Scientist: What surface does this 93-residue minibinder cover on its target, a pyridoxamine 5'-phosphate oxidase N-terminal domain-containing protein?

The target is: MTGNDERREALLRLLTEVDGGVLVTLKKDGRPQLSNVNHAYDPDQRLIRVSITDDRAKTRNLRRDPRAAYHVTSADRWSWTVAEGTAELTPVATDPHDDTVRELVDLYRAVRGEHPDWDDFRAAMVRDRRLVLRLPVEHVYGQPAAGPRPAPAKPSGEREGDA

The starting binder is: GKETKEEKLERLFSKEQLDKIVDFLYKSFSKEGAEYFSEDNEPPAYVFSLLITEVGIDKEAYKAARKVFDILEESDREYSKEEIRKLIIEKLN

Backbone model:
Amino acid sequence: MTGNDERREALLRLLTEVDGGVLVTLKKDGRPQLSNVNHAYDPDQRLIRVSITDDRAKTRNLRRDPRAAYHVTSADRWSWTVAEGTAELTPVATDPHDDTVRELVDLYRAVRGEHPDWDDFRAAMVRDRRLVLRLPVEHVYGQPAAGPRPAPAKPSGEREGDA
Amino acid sequence: GKETKEEKLERLFSKEQLDKIVDFLYKSFSKEGAEYFSEDNEPPAYVFSLLITEVGIDKEAYKAARKVFDILEESDREYSKEEIRKLIIEKLN
Repeated sequence: MTGNDERREALLRLLTEVDGGVLVTLKKDGRPQLSNVNHAYDPDQRLIRVSITDDRAKTRNLRRDPRAAYHVTSADRWSWTVAEGTAELTPVATDPHDDTVRELVDLYRAVRGEHPDWDDFRAAMVRDRRLVLRLPVEHVYGQPAAGPRPAPAKPSGEREGDA
Repeated sequence: GKETKEEKLERLFSKEQLDKIVDFLYKSFSKEGAEYFSEDNEPPAYVFSLLITEVGIDKEAYKAARKVFDILEESDREYSKEEIRKLIIEKLN
């Protein structure tokens, strides 16, 4: 495994370690639109999935221009990853047992776990006209957490009472 | 003997679970409460599902809480946390 491969894998790993980030889509005039979303990441397929609704600006933007970026950050903000790709959208949910709703159930389970009433959840996906954004990761950049970083300098008179 | 509504409430919800659900419903549908939370562009029912899955109640408890969600979503008035708790108890049948 080369050093570039190790860096790439470290950047991709952050997509698994967090379940939310900022989705960036392009408005008609080319200005970015940013929104907070939750995601699931499939490391085998290198695929980010996000549940979205047919009538939202991000969805209209992606239908016009499928280029998207997805930014995630660690809690301490010392590592961050931007994934770039060409978005693919499933059909809008139209039946509680169609393939889109099946994917939405799988995505919800991955992000949150078991819904107490899957029949009601499936009906809601159709009612809300929900669909899945699939973002294959074509390019990544950022700052991985893999290497050591310099510790902050300790002041004279070190304090040990924090535990 | 037949289970009272109070006994059913205690069987279906821990105090912590019930408190979290009541707090969410209050904040989501109260002008005063809503001022303290960022508006989420997700449909309110979807955000409710996220909360319910997090707190971990079963289907019977969910159905009662969901009926109250629907009442509050369609209502023109604001409900206090105490009123919301009472509504959940009423919907356990």

Colleague: It covers a patch of helices, strands and loops that mixes charged and hydrophobic side chains. The structures and binding effects we discuss are all computed predictions, not measurements.

Scientist: Is there any binding benefit from I52N, in the binder's helix 4?

Colleague: None; it's a large predicted liability. I52 rests against target P116, and polar asparagine probably suits that nonpolar ring poorly. The candidate has no reliable bound pose.

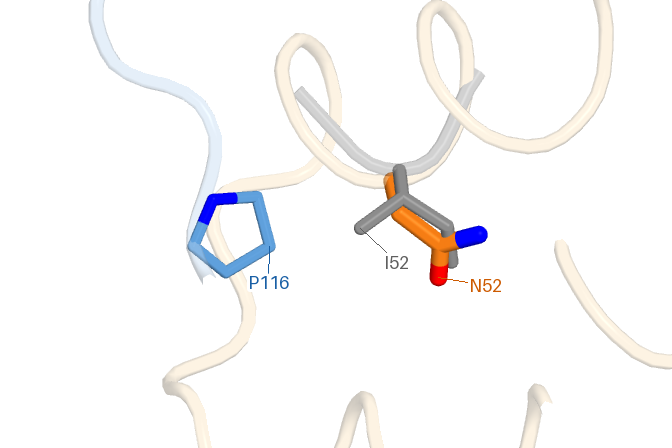
I52N overlaid on the earlier pose near target P116, with the old side chain gray, the new orange and target residues blue. Each close-up shows one of several predicted models, with close polar atoms joined by dashes; some don't hold up in repeat predictions, and the text doesn't count them.

Scientist: Do N41D, Y46W and Y62Q leave binding intact?

Colleague: No, they badly impair predicted binding and leave the pose uncertain. In the starting binder, loop residue N41 makes a backbone hydrogen bond to target R56, Y46 in helix 4 meets target Y108, M125 and R130, and Y62 in helix 5 lies across target H115, P116, D117 and D120. Added charge, extra bulk or the lost ring could each matter.

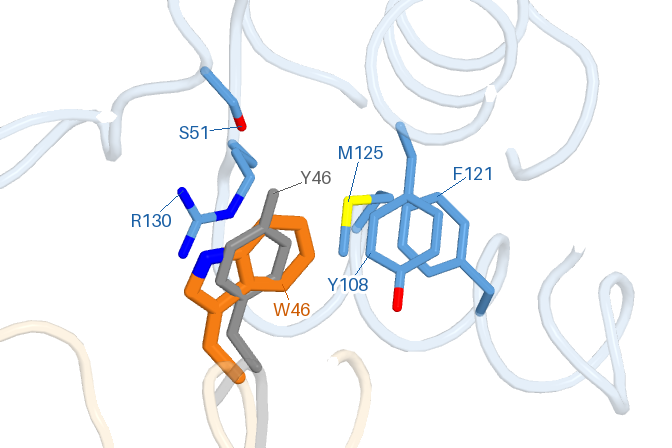
Y46W overlaid on the earlier pose, near target Y108, M125 and R130.

Scientist: Would T53Y likely compromise the binder's hold?

Colleague: Yes, severely, the predictions suggest. Binder T53, in helix 4, hydrogen-bonds to target Y108 and touches target R112. Tyrosine may be too large there, though no dependable pose shows it.

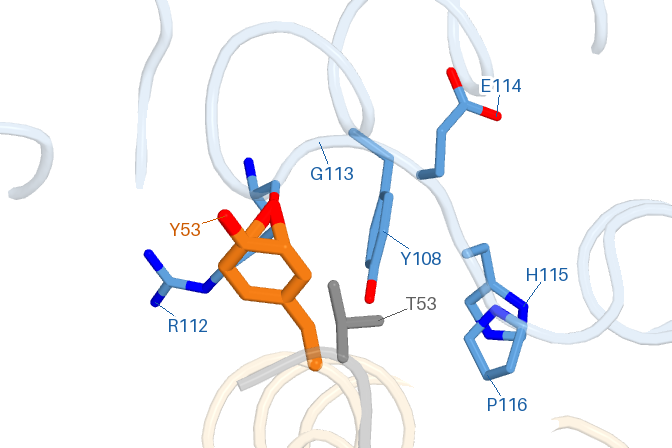
T53Y with target Y108, R112 and G113.

Scientist: Any gain from P43Y, Y46G and K59Y?

Colleague: None; predicted binding is far worse, with no settled pose. The binder's loop P43 only grazes the target, while its helix 5 K59 leans on target D117. Glycine strips away the well-surrounded ring of binder Y46, a plausible cause, but the changes aren't separated.

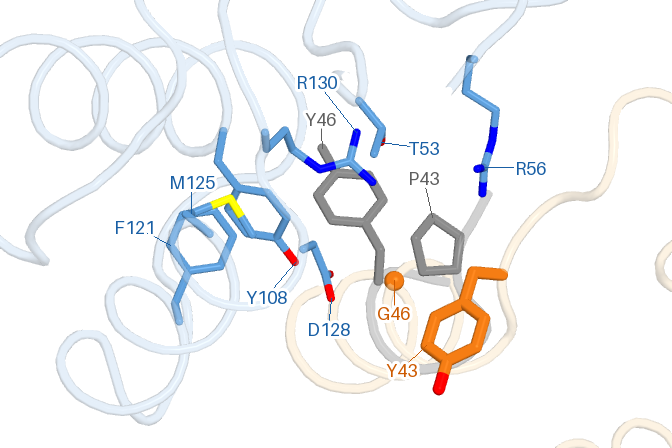
Y46G and P43Y overlaid on the earlier pose, near target R56, Y108 and R130.

Scientist: Does P43K leave binding intact?

Colleague: Yes, and it greatly improves predicted binding. Where proline made little contact, lysine lies against target T53 and forms a salt bridge with target D55. That apparently outweighs having the positive target R56 nearby. This becomes the best design so far, and K43 carries forward.

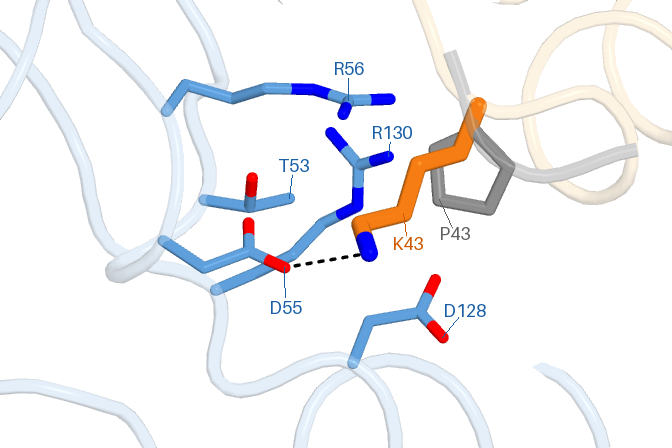
P43K with target T53, D55 and R56.

Scientist: Would E42A, Y46D and K59V loosen that design's grip?

Colleague: Yes, a large loss is expected, and the candidate can't be placed reliably. Alanine cannot keep the salt bridge from the binder's loop E42 to target R130. Aspartate puts a charge where binder Y46 meets hydrophobic target F121 and M125, and valine shortens the side chain reaching target D117. Any of these could contribute.

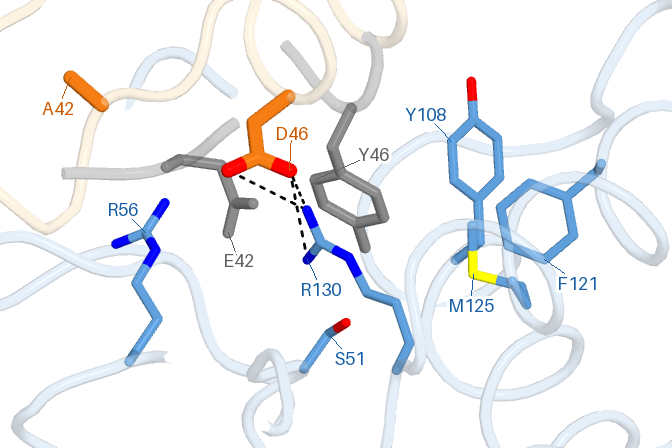
Y46D and E42A with target F121, M125 and R130.

Scientist: Does binding benefit from E39D, E42Q and Y62W?

Colleague: No, they're a major predicted liability, with no trustworthy pose. The binder's loop E39 only brushes target R56. The likelier costs are neutralizing the partner of target R130 and replacing the tyrosine that hydrogen-bonds to target D120.

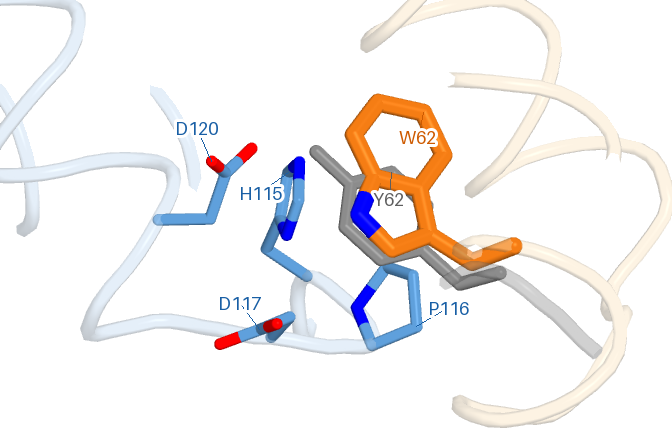
Y62W with target H115, P116, D117 and D120.

Scientist: Is binding preserved with the loop changes D40T, K43D and D58E?

Colleague: No, it's predicted to weaken. Binder T40 loses the aspartate's hydrogen bonds to target Q33, A57 and K58. Binder D43 gives up target D55 and pairs with target R130, close to the like-charged target D128, while binder E42 loses its own bridge to that arginine. The two acids may compete. Binder position 58 hardly reaches target P116 either way.

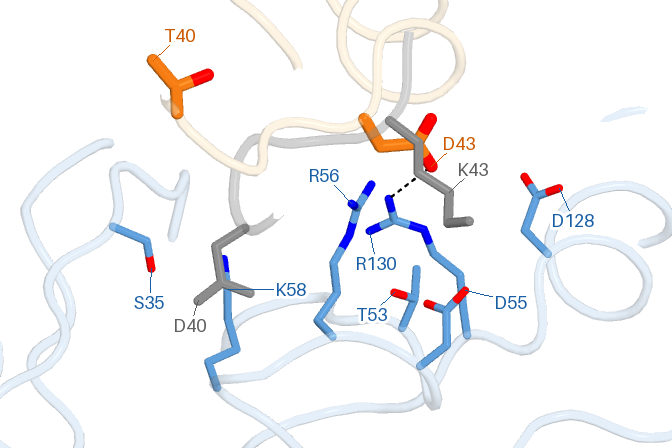
K43D and D40T with target D55, K58, D128 and R130.

Scientist: Would F37L, E39Y and Y46H compromise the hold?

Colleague: Yes, the modelled hold is far weaker and the pose unresolved. The binder's loop residues F37 and E39 merely skim target R56, so suspicion falls on Y46H. Smaller, more polar histidine may fit poorly among target Y108, F121 and M125.

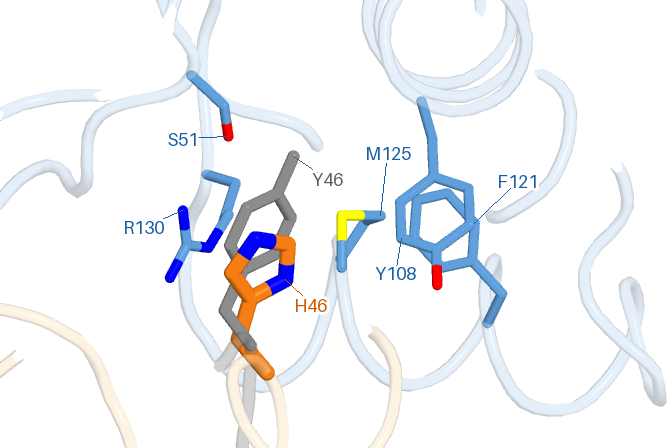
Y46H with target Y108, F121 and M125.

Scientist: Any binding benefit from A45L, S49H and E54D, all in helix 4?

Colleague: Yes, a predicted benefit. Leucine reaches target A124 and R127, where alanine had no steady contact. Histidine keeps serine's hydrogen bonds to target Y108 and H115 and adds packing against target H115, F121 and A124. Aspartate forms a salt bridge with target R112, which glutamate scarcely touched, and binder E73 now pairs with target R127. The credit can't be divided, and all three changes join the best design so far.

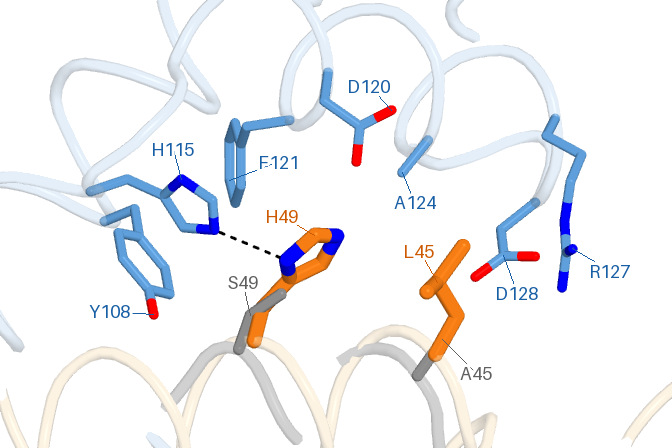
S49H and A45L with target H115, F121, A124 and R127.

Scientist: Do E42D, H49G and L50F leave binding intact?

Colleague: Yes, and predicted binding improves. In helix 4, binder F50 keeps leucine's contacts with target Y108 and R112 and adds target N38 and V111. Binder G49 loses histidine's packing but retains the backbone hydrogen bond to target Y108, and binder D42 still pairs with target R130. Binder T53 also gains a hydrogen bond to the backbone of target E114. Perhaps the larger ring and smaller neighbor let the helix settle better. All three carry forward.

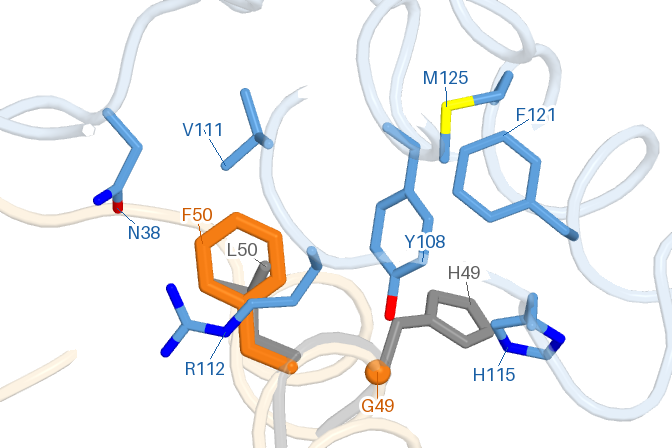
H49G and L50F with target N38, Y108, V111 and R112.

Scientist: Would D42L, K43Y and D58Y weaken the grip?

Colleague: Yes, it's predicted to be far weaker than in the best design so far. Leucine loses the salt bridge to target R130, and binder Y43 trades the bridge to target D55 for a hydrogen bond. Binder position 58 stays marginal, so losing both charge pairs is the likelier explanation.

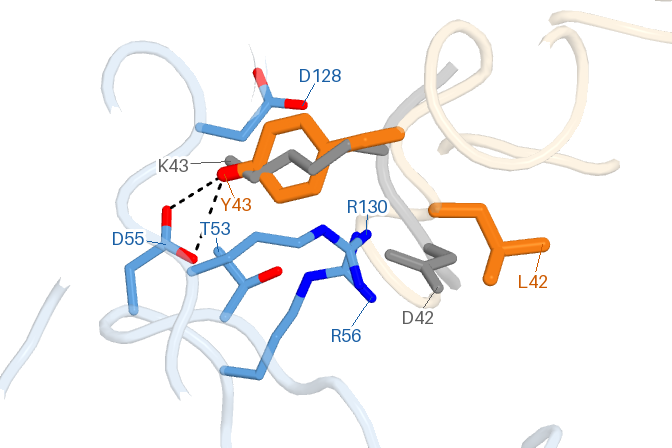
K43Y and D42L with target D55, R56 and R130.

Scientist: Is anything gained from L45F, K59E and R66M?

Colleague: No, they're a predicted liability. Phenylalanine spreads over target D120, F121, A124 and M125 but leaves target R127. In helix 5, glutamate puts a negative charge beside target D117, methionine gives up the salt bridge to target D120, and binder E73 loses its bridge too. The electrostatic costs may outweigh the extra packing.

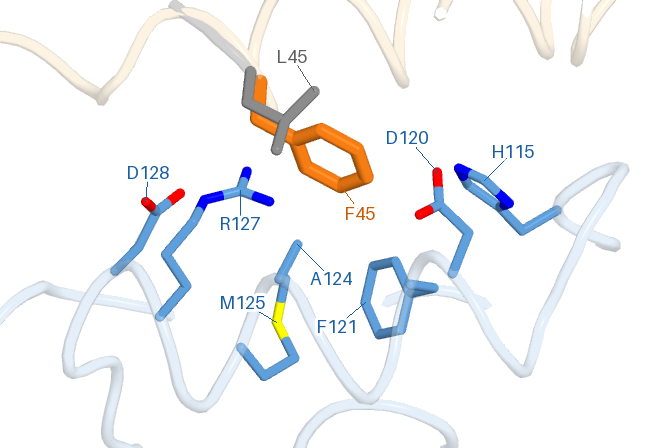
L45F with target D120, F121, A124 and M125.

Scientist: Does binding stay intact with K43Y, G49V and R66I?

Colleague: No, computed binding falls sharply, and no convincing pose emerges. The binder loses its positive partners for target D55 and D120, while branched valine might crowd the helix against target Y108. Their separate effects are unknown.

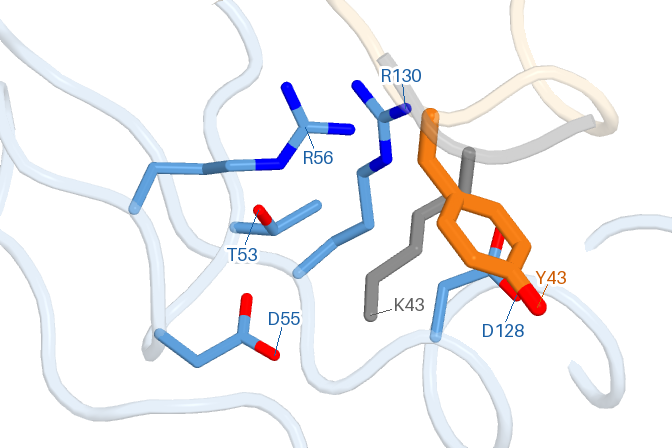
K43Y with target T53, D55 and R56.

Scientist: Would F50Q, K63R and E73H likely compromise the hold?

Colleague: Yes, it's expected to loosen. Glutamine hydrogen-bonds to target N38 but loses the ring's packing against target Y108 and V111. In helix 5, arginine preserves the salt bridge to target D117, whereas histidine loses the one to target R127. Either loss could be responsible.

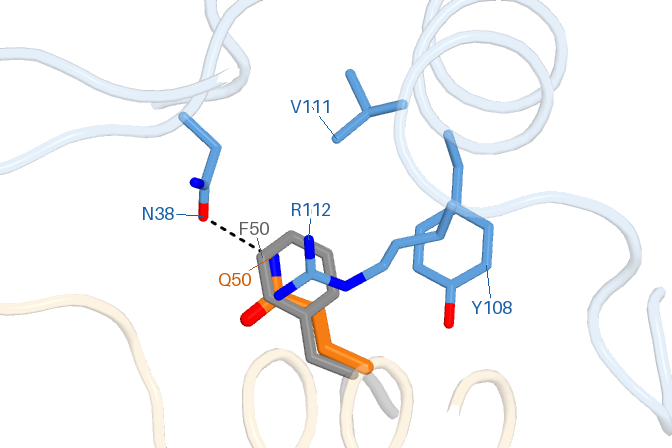
F50Q with target N38, Y108, V111 and R112.

Scientist: Which design comes out best overall?

Colleague: The one carrying E42D, P43K, A45L, S49G, L50F and E54D relative to the start. Its predicted binding is far better, and its interface is modelled with confidence.

Its sequence is: GKETKEEKLERLFSKEQLDKIVDFLYKSFSKEGAEYFSEDNDKPLYVFGFLITDVGIDKEAYKAARKVFDILEESDREYSKEEIRKLIIEKLN

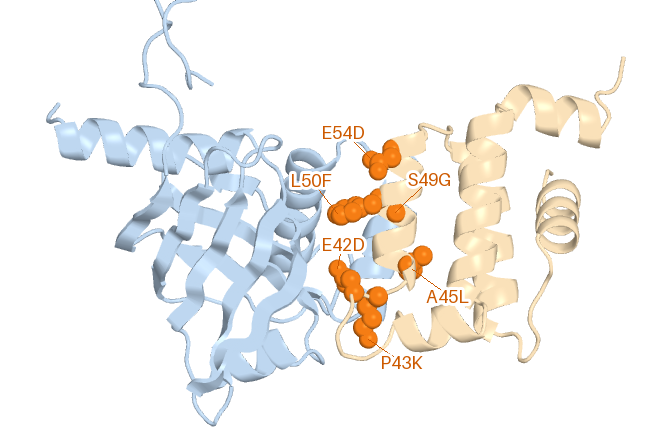
The final complex, with the target pale blue, the binder pale orange and side chains differing from the start as orange spheres.

Scientist: So what does this target want from a binder?

Colleague: The predictions favor close packing from helix 4, flanked by complementary charges. That means binder Y46 against target Y108, F121 and M125, binder F50 beside target V111, and hydrophobic binder I52 on target P116. Compact, hydrogen-bonding threonine suits binder position 53, leucine fits at 45, and both histidine and glycine appear at 49 in improved candidates. In helix 5, binder Y62 covers the target loop around P116.

Among the charges, lysine at binder position 43, facing target D55, has the clearest support because that change occurs alone. The predictions also favor acids at binder positions 42, 54 and 73, facing target R130, R112 and R127, and bases at binder positions 63 and 66, facing target D117 and D120.

They argue against polar asparagine at binder position 52 and bulky tyrosine at 53. Less directly, since those changes come in groups, they discourage replacing binder Y46 or Y62, making binder position 50 polar, removing salt bridges, or placing acids beside the target's aspartates.